Mutations in a nanobody designed against Shewanella ThiS

The target was ThiS from Shewanella, a small sulfur carrier protein of thiamine biosynthesis. The site lay across several of its strands and their adjoining loops, and held both hydrophobic and polar side chains. All structures and binding outcomes described here came from computation, and none was measured.

The target sequence was: MINIFINDEIEQVELETCLYNVLEAYASKKGIKLAAIAVAVNGSVVPRATWQQTQCQANDKLELFSVVAGG

The starting design, a nanobody of 124 residues, was: QVQLVESGGGLVQPGGSLRLSCAASGFTFSNYVEGWFRQDPGKEREFVAALWSADDSTAYADSVKGRFTISRDNAKNTLYLQMNNPKPEDTAVYYCARRSLDRDGGGSGGKMYWGQGTQVTVSS

Residues were numbered sequentially along each chain, without an antibody numbering scheme. In the starting model, binder residues V33, F37, F47, A50, A97, R99 and M112 surrounded target F65. Binder W52 lay against target A38, V39, A40 and V45, and binder E44 formed a salt bridge with target K33. Each trial was compared with the parent sequence, meaning the best design up to that point.

The first trial combined G35S in CDR1 with L101P in CDR3. Binder G35 had only grazed target F65, while L101 had rested against target E63. With these mutations, predicted binding came out weaker than for the parent sequence. The variant could not be placed reliably on the target. Proline may have distorted CDR3, or serine may have crowded F65, but the two effects were not separated.

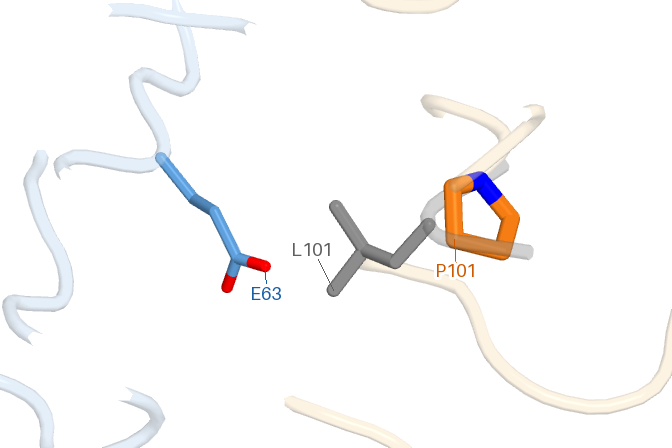
L101P near target E63, overlaid on the parent pose, with the old side chain in gray, the new one in orange and target residues in blue. Each close-up shows one of several predicted models, with close polar atoms joined by dashes; the text counts only contacts that most of the models share.

Trial 2 made the CDR2 mutation W52Q, replacing the tryptophan that covered target A38, V39, A40 and V45. It was predicted to impair binding, and no dependable model of the complex emerged. Glutamine is smaller and more polar, so it presumably made a poor cover for this hydrophobic patch.

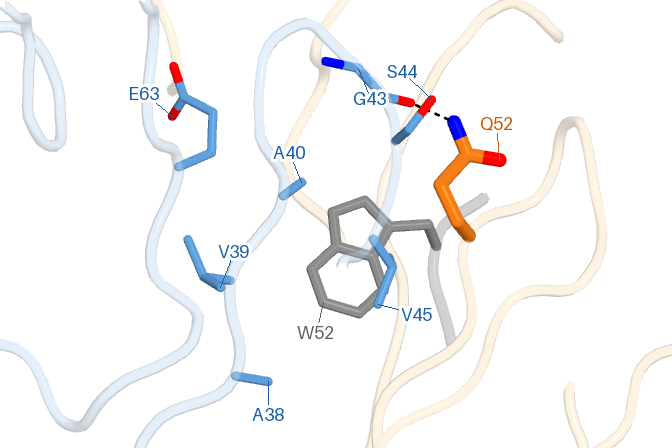
W52Q with target A38, V39, A40 and V45.

Trial 3 introduced G35F alone, at the glycine on the edge of target F65. Benchmarked against the parent sequence, the variant ranked lower for predicted binding. Its position on the target was uncertain. Although aromatic rings often pair well, the binder residues already around F65 may have left no room for another.

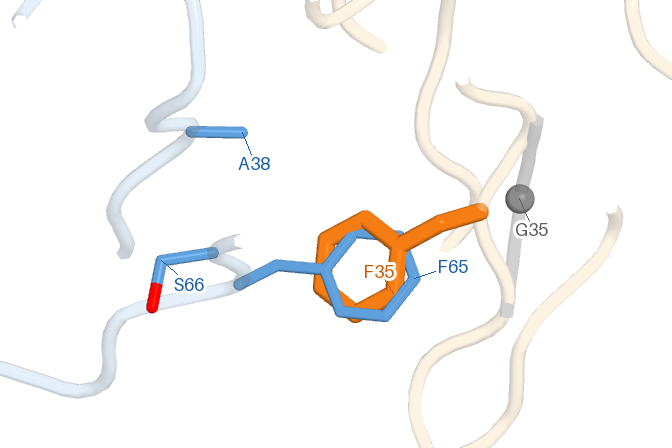
G35F overlaid on the parent pose, with target A38, F65 and S66.

Trial 4 brought together G35N, S57R and A97L. Binder G35 and the CDR3 residue A97 had bordered target F65, and S57 in CDR2 had touched target V45. The sequence containing them was predicted to bind more loosely, and it had no reliable bound arrangement. All three mutations enlarged small residues, which suggested crowding without identifying its source. The starting design remained the parent sequence.

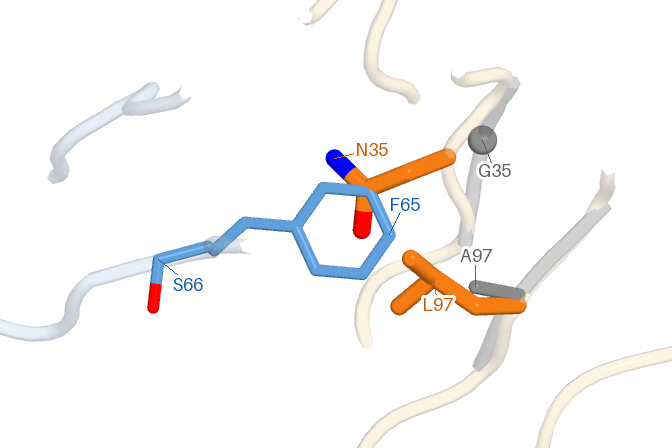
G35N and A97L overlaid on the parent pose, with target F65 and S66.

Trial 5 combined D55K, L101F and D104S. Binder D55 in CDR2 had brushed target G43, L101 had lain against target E63, and D104 in CDR3 had made no lasting contact. With these mutations, predicted binding came out stronger, and all three were carried forward. K55 formed a hydrogen bond to the backbone of target N42 and rested on G43, while F101 reached target N7 as well as E63. S104 stayed clear of the target. Elsewhere, binder N31 gained a hydrogen bond to E63, W52 met that residue and bonded to its backbone, and F47 lost contact with target A36. The broader ring, the longer reach of lysine and the removal of negative charge near an acidic target could each have helped.

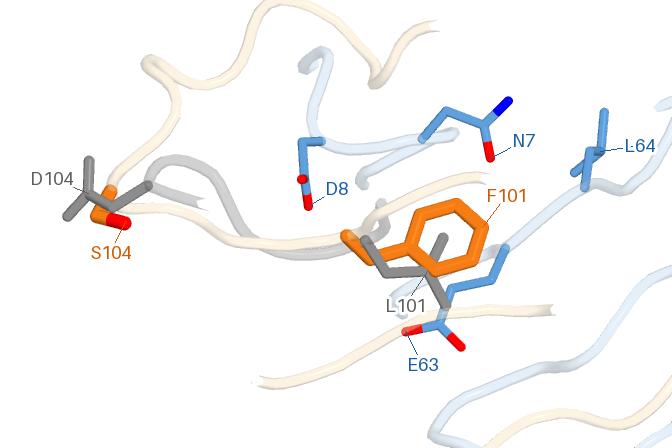
L101F and D104S with target N7, D8, E63 and L64, the old binder overlaid on the new pose.

Trial 6 tested R98S, at a CDR3 arginine that had only skimmed target F65. The mutation was expected to impair binding by a large margin, and the complex could not be modelled with confidence. So marginal a contact did not explain the loss. The arginine may instead have supported the shape of CDR3.

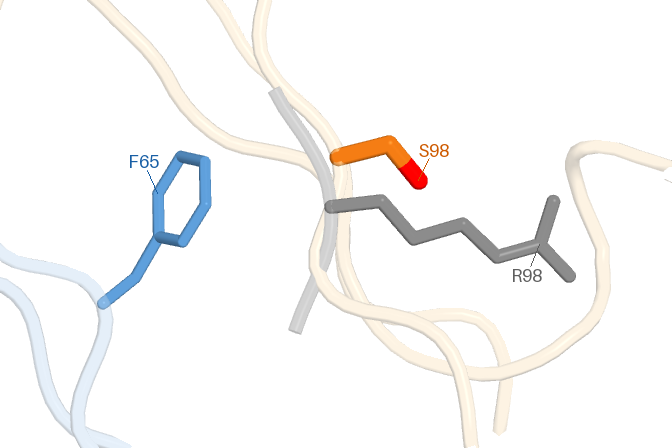
R98S with target F65.

Trial 7 changed the next residue with R99N. This arginine had lain along target N7 and formed a hydrogen bond to the backbone of target L64. Against the parent sequence, the variant ranked lower for predicted binding. Asparagine kept the bond to L64 but lost N7, and the backbone of binder D102 lost its bond to target D8. Binder S57 also left target S44 and exchanged a bond to the V45 backbone for one to G43. The length of arginine thus seemed to matter beyond its hydrogen bond.

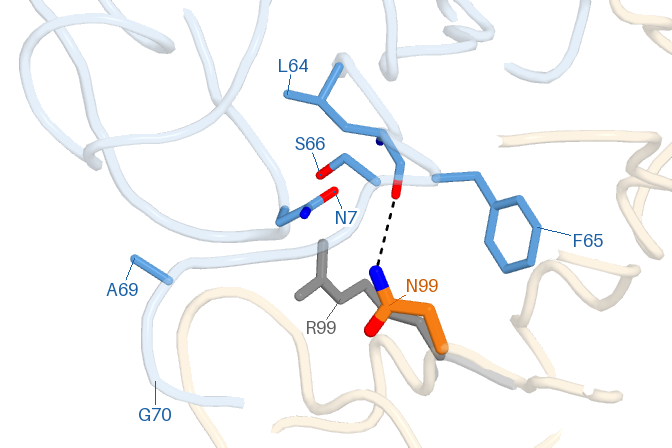
R99N with target N7, L64, F65 and S66.

Trial 8 paired F29S with the reversion F101L. Binder F29 in CDR1 had no persistent target contact, whereas F101 had spanned target N7 and E63. The sequence containing both was expected to bind more loosely. S29 also stayed off the target, and L101 touched only E63. Binder F47 regained target A36, but the bonds from N31 and W52 to E63 disappeared, as did the salt bridge between binder E44 and target K33. These changes pointed toward position 101, although the pairing left that unproven.

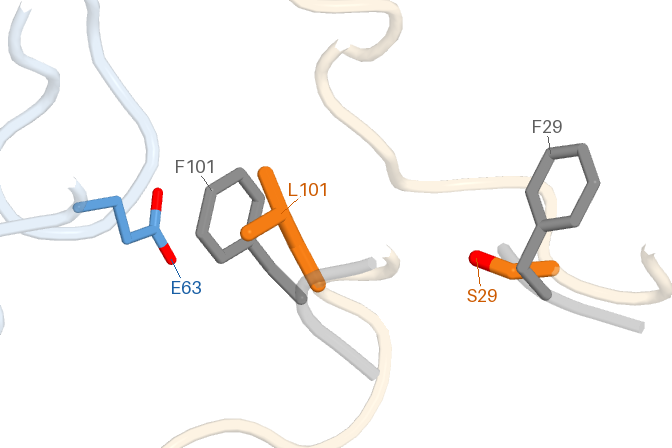
F101L and F29S with target E63, the old binder overlaid on the new pose.

Trial 9 combined G35L, K55R and G107P. Binder G35 had grazed target F65, K55 had engaged target N42 and G43, and G107 in CDR3 had brushed target D8. With these mutations, predicted binding came out far weaker, and no trustworthy pose was obtained. Leucine may have crowded F65 and proline may have restricted the loop, so the conservative change to arginine could not be judged.

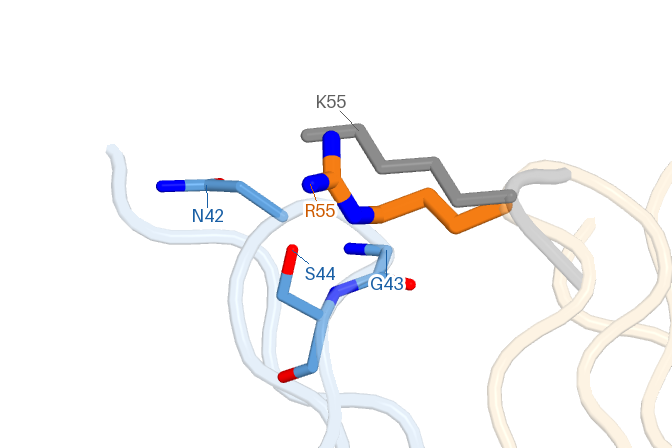
K55R overlaid on the parent pose, with target N42, G43 and S44.

Trial 10 made F101I and G107L, replacing the ring against target N7 and E63 and the glycine beside target D8. The pair was predicted to impair binding, and the binder's placement was left unresolved. Isoleucine lacks the flat face of phenylalanine, and leucine permits fewer backbone conformations than glycine. Either could have unsettled CDR3.

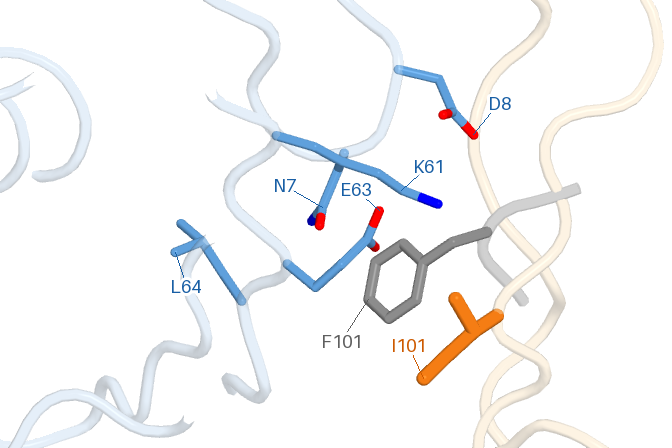
F101I with target N7, D8, K61 and E63.

Trial 11 joined T58W in CDR2 with G107R. The original residues had made only glancing contact, T58 with target V45 and G107 with target D8. Benchmarked against the parent sequence, this variant ranked lower for predicted binding. It yielded no dependable complex, and hence no evidence that arginine paired with D8. Added bulk at either position may have been responsible.

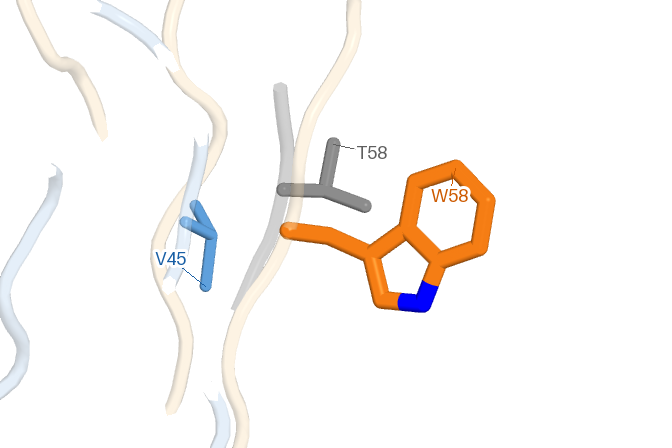
T58W with target V45.

Trial 12 combined G35Y with W52V. Binder G35 had sat at the margin of target F65, while W52 had covered target A38, V39, A40, V45, E63 and F65 and bonded to the E63 backbone. The sequence containing these mutations was predicted to bind far more loosely, with no credible pose. Valine is hydrophobic, but it lacks the area and the hydrogen bond donor of the tryptophan ring. Tyrosine may also have met the crowding suspected for other replacements of G35.

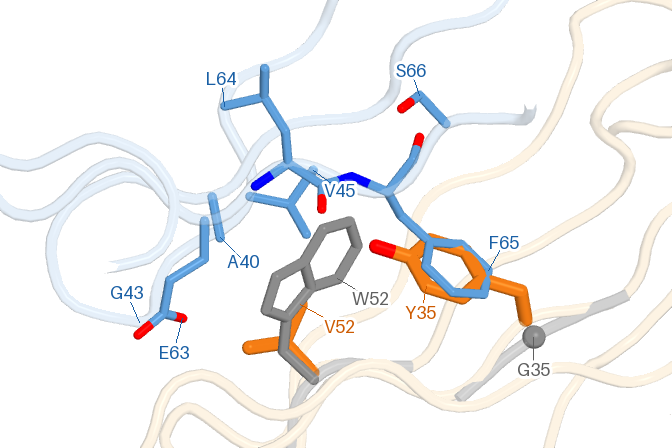
W52V and G35Y overlaid on the parent pose, with target A40, V45, E63 and F65.

Trial 13 examined G107F alone, at the glycine that brushed target D8. With this mutation, predicted binding came out weaker. The new ring merely grazed target N7. Binder R99 gained contact with target F65, but E44 lost its salt bridge to target K33, W52 its bond to the E63 backbone, and S57 its contact with S44. Replacing glycine apparently shifted the binder for little return. The design from trial 5 remained the parent sequence.

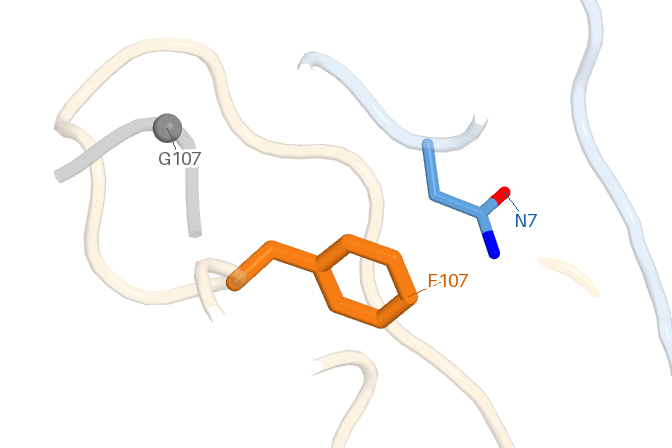
G107F with target N7, the old binder overlaid on the new pose.

Trial 14 made the CDR3 mutation D102R, at an aspartate whose backbone formed a hydrogen bond to target D8. It was predicted to improve binding, and it was carried forward. Arginine preserved the backbone bond and also lay against D8. Exchanging a negative charge for a positive one beside this acidic residue plausibly relieved repulsion, although no salt bridge was seen.

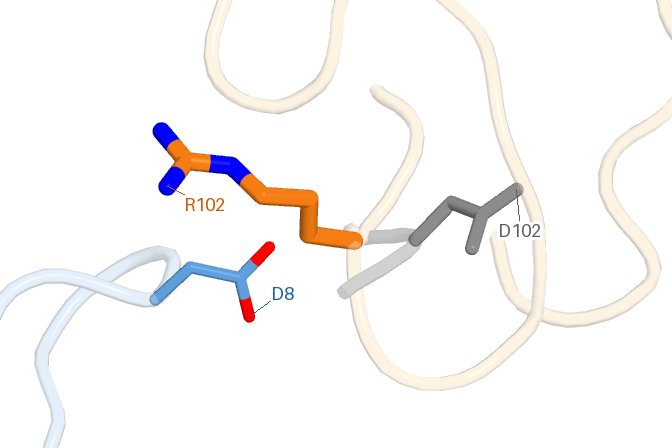
D102R with target D8.

Trial 15 combined F29S in CDR1 with S108K in CDR3, at positions that had no stable contact with the target. Compared with the parent sequence, the variant ranked higher for predicted binding, and both mutations were kept. S29 remained away from the target, K108 just reached target E9, and binder G107 gained a hydrogen bond between its backbone and that of target D8. Lysine may have drawn the loop toward these acidic residues, but its effect was not separated from that of F29S.

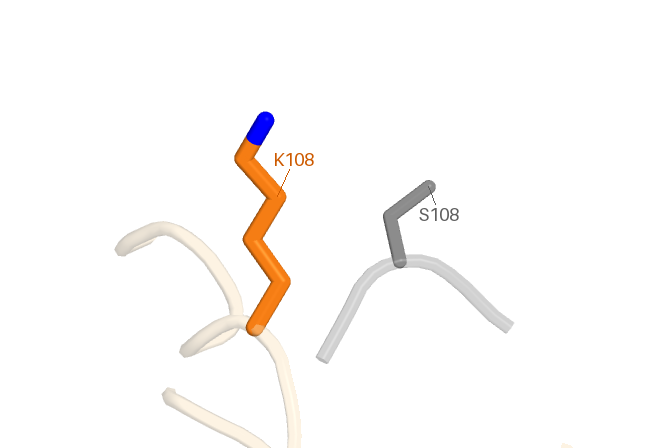
S108K with the old binder overlaid on the new pose and no target residue close enough to be drawn.

Trial 16 made F101L alone, again removing the ring that lay against target N7 and E63. The sequence containing it was predicted to bind far more loosely. Leucine kept only E63, and binder N31 and W52 lost their hydrogen bonds to that residue, as in trial 8. W52 also ceased to rest against it. New bonds from binder R99 to target N7 and the L64 backbone, and renewed contact between F47 and target A36, did not compensate. The isolated reversion suggested that phenylalanine helped hold neighbouring binder residues around E63.

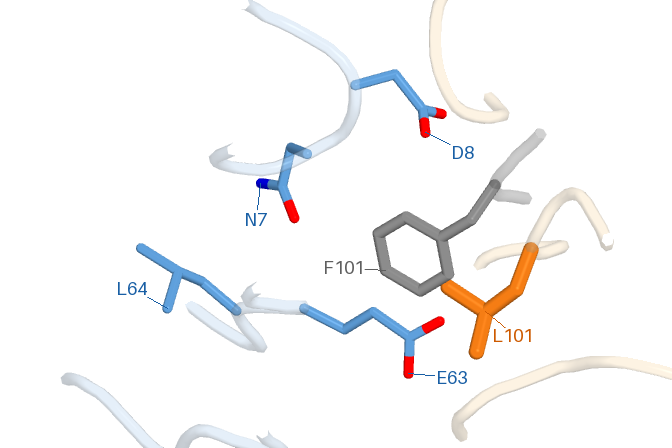
F101L with target N7, D8, E63 and L64.

Trial 17 combined A50L, F101Y and G109H. Binder A50 in CDR2 had touched target F65, F101 had covered target N7 and E63, and the backbone of G109 in CDR3 had bonded to target E9. Together the mutations were predicted to impair binding severely, and no reliable complex was found. Crowding of F65, a poorly accommodated tyrosine hydroxyl and a stiffer loop were all possible causes.

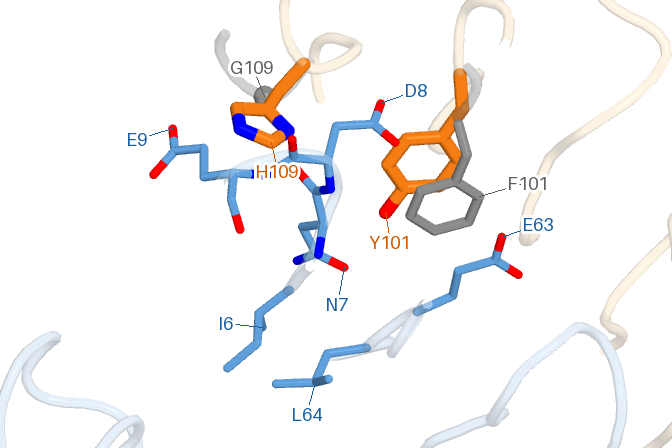
F101Y and G109H overlaid on the parent pose, with target N7, D8, E9 and E63.

The best design overall came from trial 15 and carried F29S, D55K, L101F, D102R, D104S and S108K. It ranked far above the starting design for predicted binding, and its interface was modelled with confidence.

Its sequence was: QVQLVESGGGLVQPGGSLRLSCAASGFTSSNYVEGWFRQDPGKEREFVAALWSAKDSTAYADSVKGRFTISRDNAKNTLYLQMNNPKPEDTAVYYCARRSFRRSGGGKGGKMYWGQGTQVTVSS

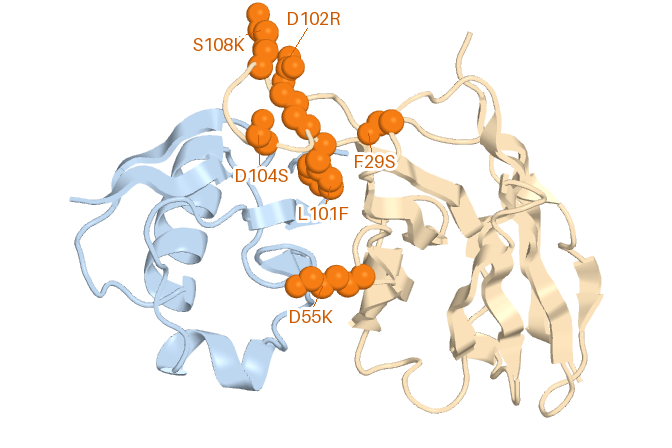
The final complex, with the target in pale blue, the binder in pale orange and the side chains that differ from the start as orange spheres.

Taken together, the predictions favored a close hydrophobic enclosure of target F65 by binder V33, F37, F47, A50, A97 and M112, with F37 and W114 also meeting target V67. They favored tryptophan at binder position 52, over target A38 to A40 and V45, and phenylalanine at 101, across N7 and E63, with long arginines retained at 98 and 99. Around this core, the preferred design placed K55 at the backbone of target N42, R102 and K108 near the acidic D8 and E9, and E44 opposite K33. It kept glycines at 106, 107 and 109, whose backbones bonded to D8 or E9. The predictions argued against smaller side chains at 52, 98, 99 and 101, a negative charge at 102, and bulk at 35 or 107. Enlarging residues 50, 57, 58, 97 or 109 was disfavored less certainly, since those mutations were tested only in combination.